Mutating a minibinder against a Flavobacterium NlpE-domain protein

The target is a Flavobacterium protein containing an NlpE N-terminal domain, and the sequence used here may be just one domain of it.

Target sequence: MKKLLLIPVLLTMSFCDTANPNKSNMTTIINSECPSDGKCTIQLLKNKSMDKKIDGIGKLFYQLVDSDNKSVIIYEYNRNTEEGLQDGQHKEEIVFEIDNGVFDLKLKDAQLENVKMLFGRHCFCRGQAGFFAVSKGTLNLSQKESHVTFGLDFKVDEVPQLYTKVNATVVK

The starting design is a 64-residue minibinder: QVKEIRFKYPIKPDPKTPDNELYVAIKYNFFDENGNFLKWEIVTYDIEDLKKALEIAEERVKSV

Predicted complex (target, then binder):
């Protein structure tokens, strides 16, 4: 039996927060725009890797597994929920893994598979929810001992997107 | 990491979907072993894909 722990859902940027881009790199911060009707968060899961899978009907998903040499970054937009609306949940996430030993990483288009990049769209929306491989865009990433800074431009043709850019620094 | 999938009810179609375009949505809620909520995900399935999957499962049961 696995024990354990919560993924701390801490954080972080409020919908009304006007982020100060000049804060120290030792602070987790999102520098890209977040849709105003929700909240955007970012986290880094140390010593985790992505195990991508396909269910029996062909839908893609992933599981987190322990790793000595990789970490997983999860960026998430979460729409604010209206009271009384049963099926109004809407979440869009970007998930990818990096080697703990990489200092600089530049990936374009099909190379985004090297980090197992997925776009997750979760809503009650026929044919437009689930996980989708990201194979169009550009990732530029810098990893230091204490934090990761990256910029991503991406496009997923299969489903709508509320954002196409992510720029962030995340503390380890 | 401990993952747990719970289903409370069949998820109804998006209210804005016309009645003649029904589908299935499954919301997965994940909890740790102490019952603390971790995250949620949604996937959708067309009804025909689910019917095919059920037919395959039924055939496997009959072949016992």
């Amino acid at each position: 039996m696995k024990k354990l722990l919560l993924i701390p859902v801490l954080l972080t940027m409020s919908f009304c927060d006007t982020a100060n881009p000049n804060k120290s790199n030792m602070t987790t911060i999102i520098n890209s725009e977040c849709p105003s009707d929700g909240k955007c968060t970012i986290q880094l899961l140390k010593n985790k890797s992505m195990d991508k899978k396909i269910d029996g009907i062909g839908k893609l998903f992933y599981q987190l597994v322990d790793s000595d040499n990789k970490s997983v970054i999860i960026y998430e937009y979460n729409r604010n929920t209206e009271e009384g609306l049963q099926d109004g949940q809407h979440k869009e996430e970007i998930v990818f893994e990096i080697d703990n030993g990489v200092f600089d990483l530049k990936l374009k288009d099909a190379q985004l598979e090297n980090v197992k990049m997925l776009f997750g769209r979760h809503c009650f929306c026929r044919g437009q929810a689930g996980f989708f491989a990201v194979s169009k865009g550009t990732l530029n990433l810098s990893q230091k001992e204490s934090h990761v800074t990256f910029g991503l431009d991406f496009k997923v043709d299969e489903v709508p997107q509320l954002y196409t850019k992510v720029n962030a620094t995340v503390v380890k | 990491q401990v993952k747990e999938i719970r289903f409370k009810y069949p998820i109804k179609p998006d209210p804005k979907t016309p009645d003649n375009e029904l589908y299935v949505a499954i919301k997965y809620n994940f909890f740790d072993e102490n019952g603390n909520f971790l995250k949620w995900e949604i996937v959708t399935y067309d009804i025909e894909d689910l019917k095919k999957a059920l037919e395959i499962a039924e055939e496997r049961v009959k072949s016992v």

The site on the target combines strand residues, including D55, K59, K91, E93, H122 and F131, with loop residues, including I57, D87, Q89 and the stretch from C123 to G130. The binder lays its third strand across this site, flanked by its second strand and a helix. All structures and binding effects described here are computed, and none is measured. Every mutation is in the binder, and each mutant is made from the running best and compared with it.

The first mutant changes L to F at position 38 and W to F at position 40, both in the third strand. L38 has no stable target contact, whereas W40 rests against the target's Q89, K91 and H122 and hydrogen bonds to K91 through its backbone. Computed binding goes down sharply. The mutant cannot be placed reliably on the target. Phenylalanine may cover too little of the tryptophan's patch, but the change at 38 could also be responsible.

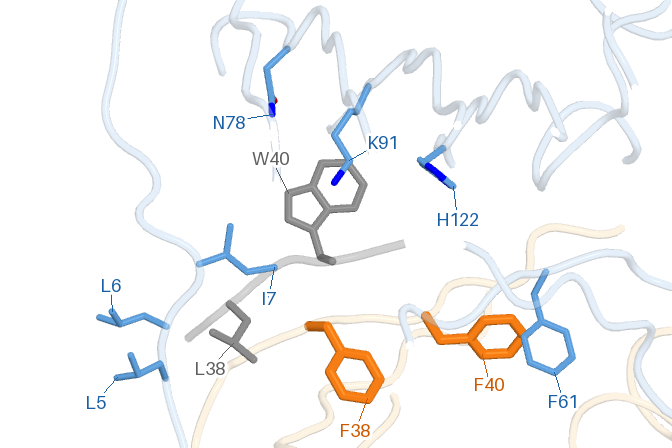
W to F at 40 and L to F at 38, overlaid on the earlier pose near target K91 and H122, with old side chains gray, new ones orange and target residues blue. The close-ups each come from a single predicted structure, whose polar contacts are dashed; a bond that most other predictions lack is treated as absent in the text.

Next come V to T at position 2 and I to F at position 42. V2 sits in a loop without a lasting target contact. I42, in the third strand, lies against the target's H122, C123 and F124, and its backbone hydrogen bonds to H122 and G130. The mutant is predicted to bind worse. Its pose is uncertain, so crowding by the new ring is only a guess.

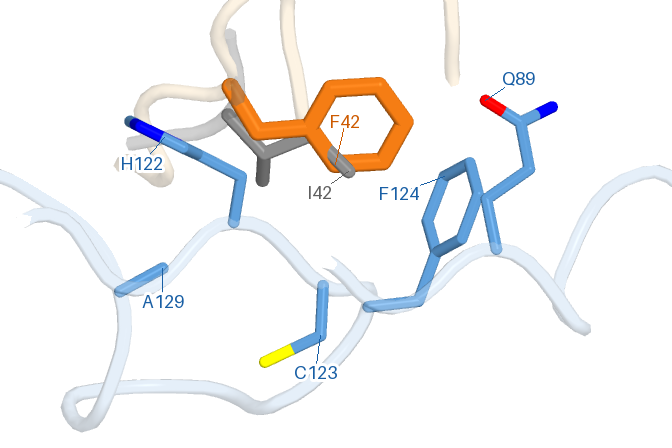
I to F at 42, with target H122, C123 and F124.

In the helix, a mutant changes D to Y at position 49, where the aspartate leans on the target's I57. Computed binding goes up by a large margin, and this becomes the running best. Y49 also meets I57, while the binder's K52 gains contact with target G56 and the binder's I56 with target D55. An aromatic ring probably suits the nonpolar I57 much better than a carboxylate, which is costly to shield from water.

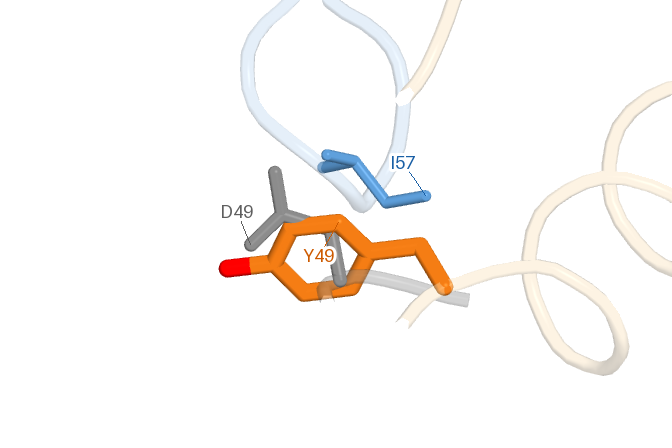
D to Y at 49, with target I57.

I to F at position 42 is now made alone, replacing the side chain that lies against target H122, C123 and F124. It is expected to reduce affinity greatly. F42 touches the same residues, but the pose shifts, the backbone bond to target G130 disappears, and the binder's Y23 stops packing against F124. The ring seems too bulky to let the two backbones stay together.

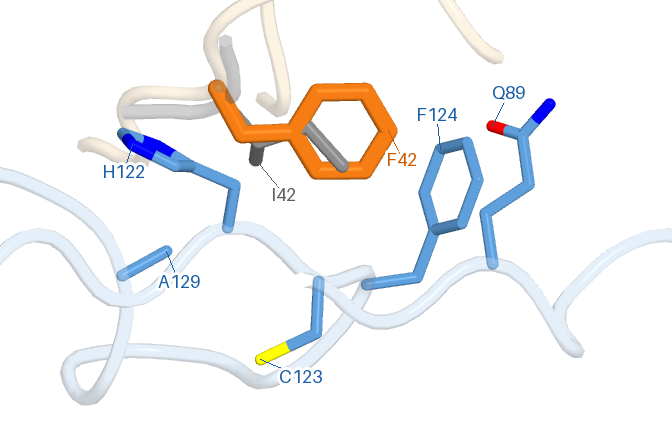
I to F at 42, with the old binder overlaid on the new pose beside target H122, C123 and F124.

The neighboring mutation is E to Q at position 41. The glutamate packs against the target's H122 and F131, close to the similarly charged E93. This mutant ranks far lower. No dependable pose emerges, although removing a repulsion might seem helpful. The contacts do not explain the result, and they warn against judging a charge by one neighbor.

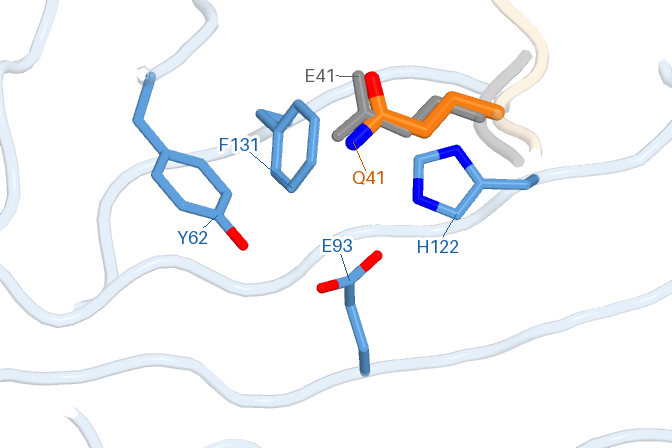
E to Q at 41, with target E93, H122 and F131.

Another mutant pairs I to L at position 42 with K to P at position 51. I42 occupies the patch at target H122, C123 and F124, while K51, in the helix, makes no consistent target contact. The pair is predicted to bind better and becomes the running best, keeping Y49. L42 preserves the isoleucine's contacts, and P51 stays clear of the target. The binder's P10 and P13 now reach F124, though K52 loses target G56. Leucine might fit more comfortably, or proline might adjust the helix, and this mutant cannot separate the two.

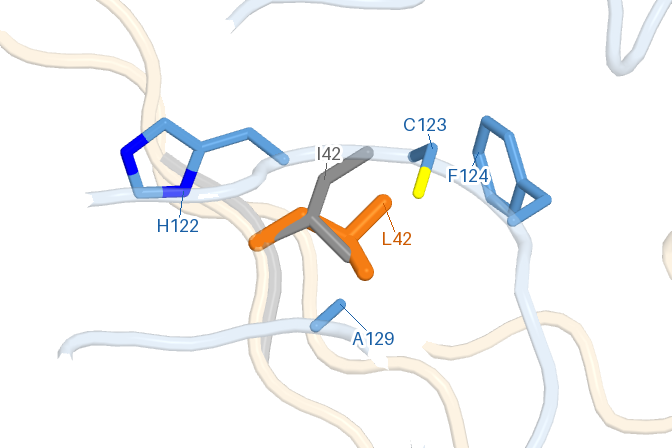
I to L at 42, with target H122, C123 and F124.

Then K to G at position 27 is combined with L to I at position 42. K27, in the second strand, hydrogen bonds to the target's Q89, and L42 lies against H122, C123 and F124. Computed binding goes down. I42 keeps the leucine's contacts, but G27 touches nothing steadily, and the binder's P10 and P13 leave F124. Glycine removes a hydrogen bond and tends to loosen strands, which makes it a plausible cause, though it is not tested alone.

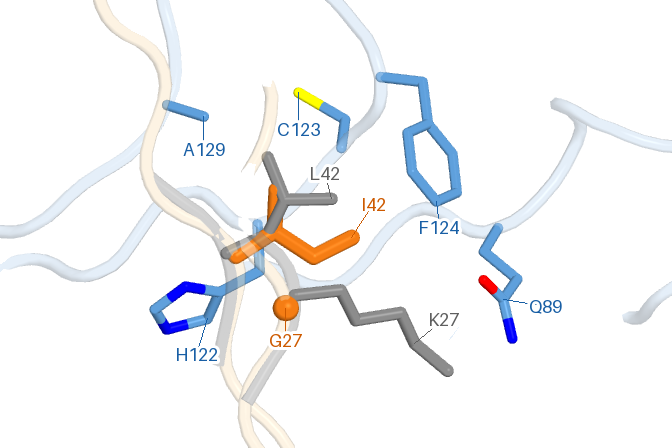
L to I at 42 and K to G at 27, with target Q89, H122 and F124.

The third strand next receives K to M at position 39 and V to D at position 43. K39 hydrogen bonds to the target's Y62, and V43 rests on K59 and G130. The mutant is predicted to bind much worse. M39 loses the hydrogen bond and only grazes target L64. D43 forms a salt bridge with K59, but it loses G130 and sits near the negative D55. A partly buried charge may cost more than the bridge repays, and the lost bond at 39 may also matter.

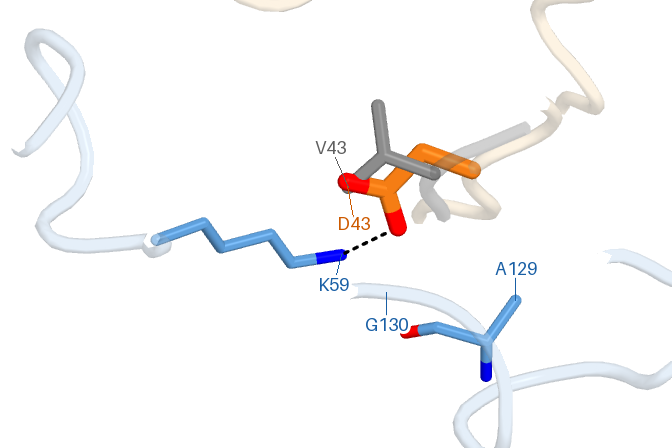
V to D at 43, with target K59, A129 and G130.

In a binder loop, D to E at position 14 lengthens an acidic side chain that sits near the target's acidic D87. Computed binding is about the same, so the running best stands. E14 has no regular target contact, and the binder's K12 replaces P13 against F124. This loop appears able to rearrange at little cost.

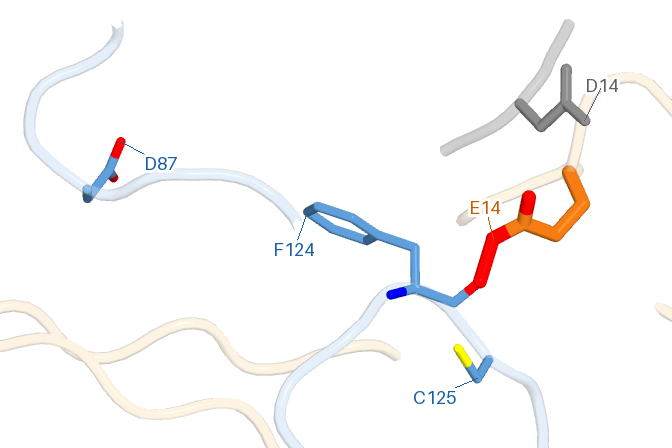
D to E at 14, with target D87, F124 and C125.

The next mutant carries A to G at position 25 and A to V at position 53. A25, in the second strand, packs against the target's F124, while A53, in the helix, just brushes I57. It ranks lower. Neither new residue holds a target contact. Losing the methyl group may leave a gap beside F124, and the branched valine may suit the helix poorly, so either could account for the drop.

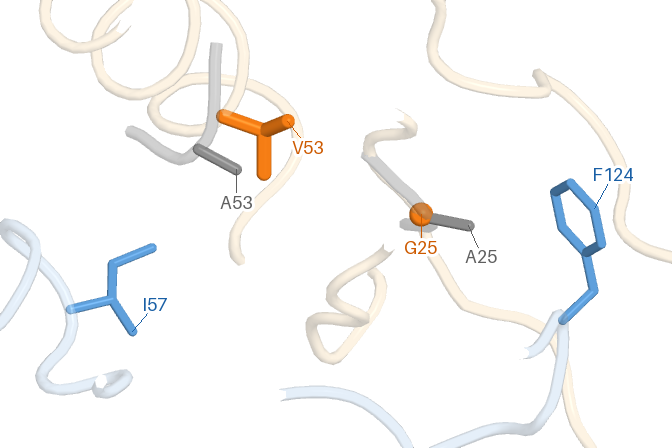
A to G at 25 and A to V at 53, with target I57 and F124.

K to R at position 52 exchanges positive side chains at a helix position that lies against the target's I57. Predicted affinity is essentially unchanged, and the lysine stays. R52 makes the same contact, probably because both residues offer a long carbon chain to pack with.

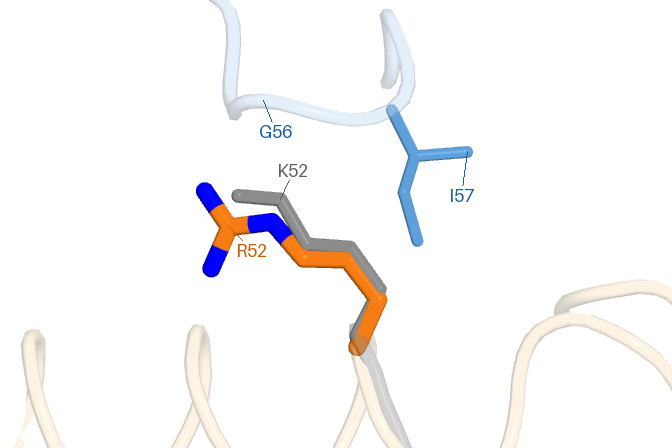
K to R at 52, with target G56 and I57.

One residue along, A to H at position 53 replaces the alanine that lightly touches target I57. This is expected to reduce affinity. H53 makes no better contact with I57, and the binder's W40 loses its packing against target H90. Both larger residues tried here appear in lower-ranked mutants, suggesting that a small one fits best, although the contacts show no clear mechanism.

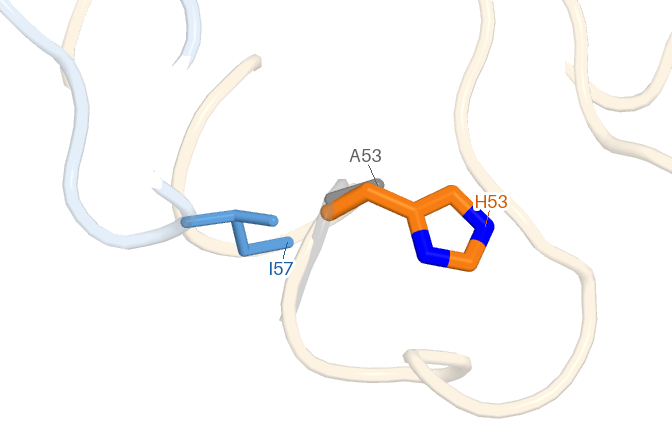
A to H at 53, with target I57.

In the first strand, P to R at position 10 replaces a proline resting on the target's F124. The mutation is expected to enhance affinity and joins Y49, L42 and P51 in the running best. R10 still packs against F124 and adds a salt bridge to target D87. The binder's K12 also reaches both residues, while Y23 gives up its contact with target C125. Arginine probably suits this spot because its carbon chain can cover the ring while its charged tip meets the acid.

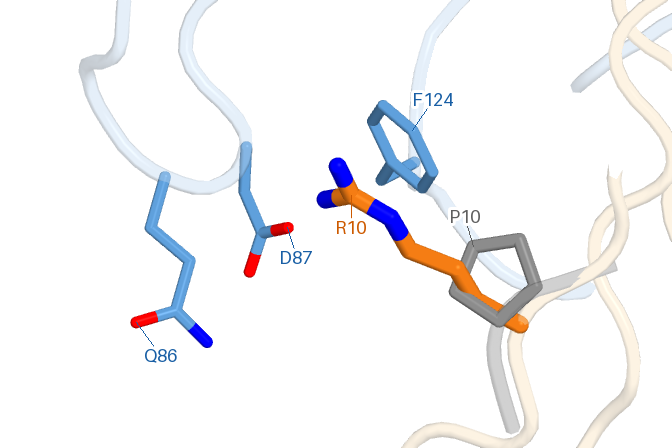
P to R at 10, with target Q86, D87 and F124.

L to M at position 42 returns to the residue lying against target H122, C123 and F124. The mutant ranks about level, and the leucine is kept. M42 retains that packing and the backbone bonds to H122 and G130. A flexible side chain of similar size apparently fits where the phenylalanine ring disturbs the pose.

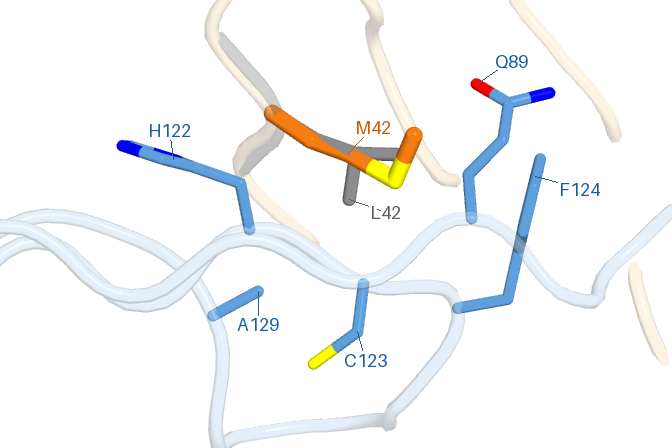
L to M at 42, with target H122, C123 and F124.

In the second strand, L to I at position 22 alters a residue that only skims the target's R126. Computed binding hardly moves, and the running best is unchanged. I22 has no persistent target contact, which suggests that the leucine's slight touch contributes little.

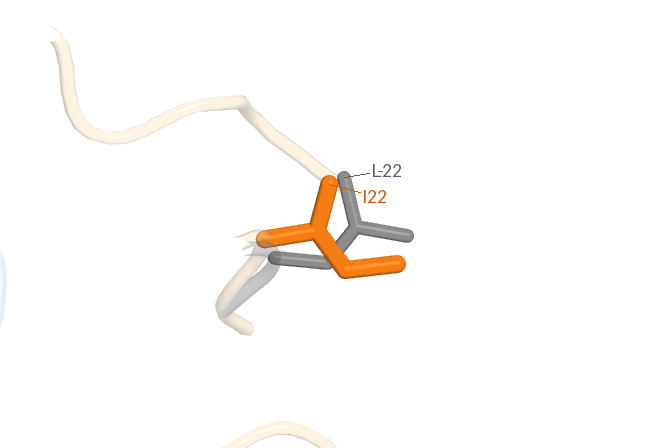
L to I at 22, with no target residue close enough to be drawn.

Q to K at position 1 is then paired with L to I at position 42. Q1 makes glancing contact with the target's K48, and L42 sits against H122, C123 and F124. The pair is predicted to bind about equally well and is not carried forward. K1 puts a like charge near K48, while I42 keeps the leucine's contacts. Unless the two effects cancel, isoleucine and leucine are nearly interchangeable here. That hints that P51 contributed to the earlier gain, and G27 to the earlier loss.

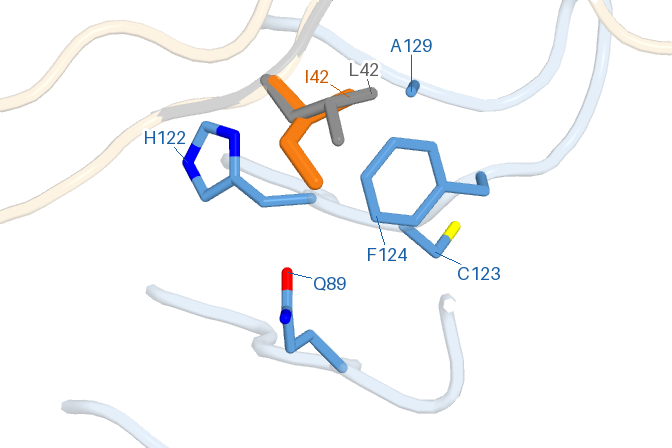
L to I at 42, with target Q89, H122, C123 and F124.

Another mutant changes Y to H at position 45 and D to R at position 46, in the third strand. Y45 hydrogen bonds to the target's D55 and packs against I57 and K59, while D46 forms a salt bridge with R126. Computed binding stays roughly where it was, so neither mutation is kept. H45 retains the packing without the hydrogen bond, and R46 has no settled target contact. Those polar bonds may be worth little, or new packing by the binder's E21 and Y23 on the target's F124 to R126 stretch may offset their loss.

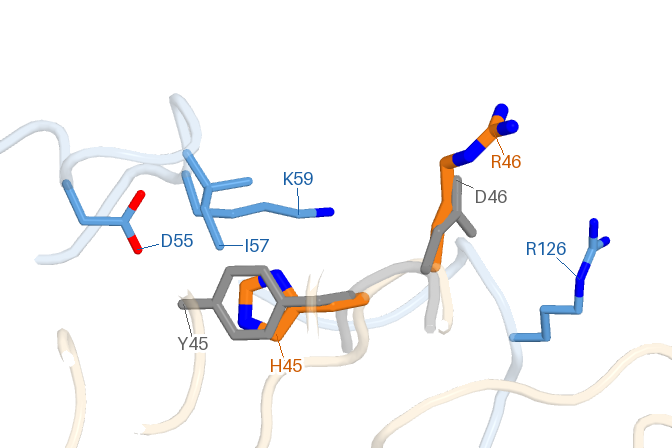
Y to H at 45 and D to R at 46, with target D55, I57, K59 and R126.

The best design overall carries P to R at position 10, I to L at position 42, D to Y at position 49 and K to P at position 51. It ranks far higher than the starting design, and its predicted interface is confident.

Final sequence: QVKEIRFKYRIKPDPKTPDNELYVAIKYNFFDENGNFLKWELVTYDIEYLPKALEIAEERVKSV

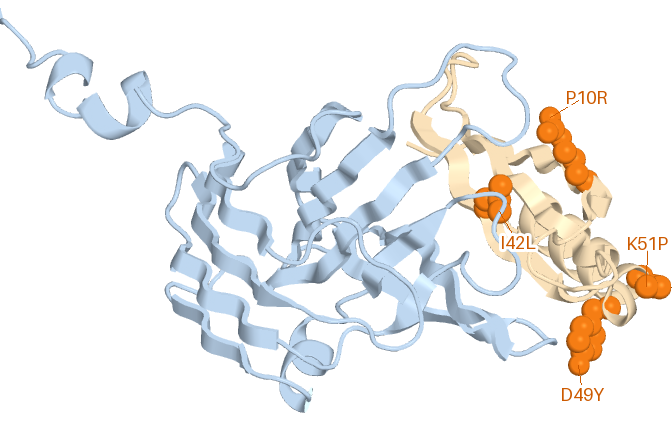
The whole final complex, with the target pale blue, the binder pale orange and the side chains that differ from the start as orange spheres.

The predictions favor a binder whose third strand runs closely along the target, with backbone hydrogen bonds to target K91, H122, G130 and K59. On that strand, they favor a medium-sized nonpolar residue at 42, whether leucine, isoleucine or methionine, and keeping glutamate at 41. Binder K39, W40 and V43 also look worth keeping, though each was changed only alongside another mutation.

On either side, the predictions favor tyrosine at binder position 49 against the target's I57, and arginine at 10 to span the target's F124 and D87. Alanine at 25 and 53, lysine at 27 and proline at 51 belong to the favored design, mostly on evidence from paired mutations. Binder positions 14, 22 and 52 tolerate conservative swaps, and the polar bonds at 45 and 46 appear negotiable.

The clearest things to avoid, by these predictions, are phenylalanine at 42, glutamine at 41, aspartate at 49 and histidine at 53. With less certainty, they also argue against aspartate at 43 and glycine in the second strand.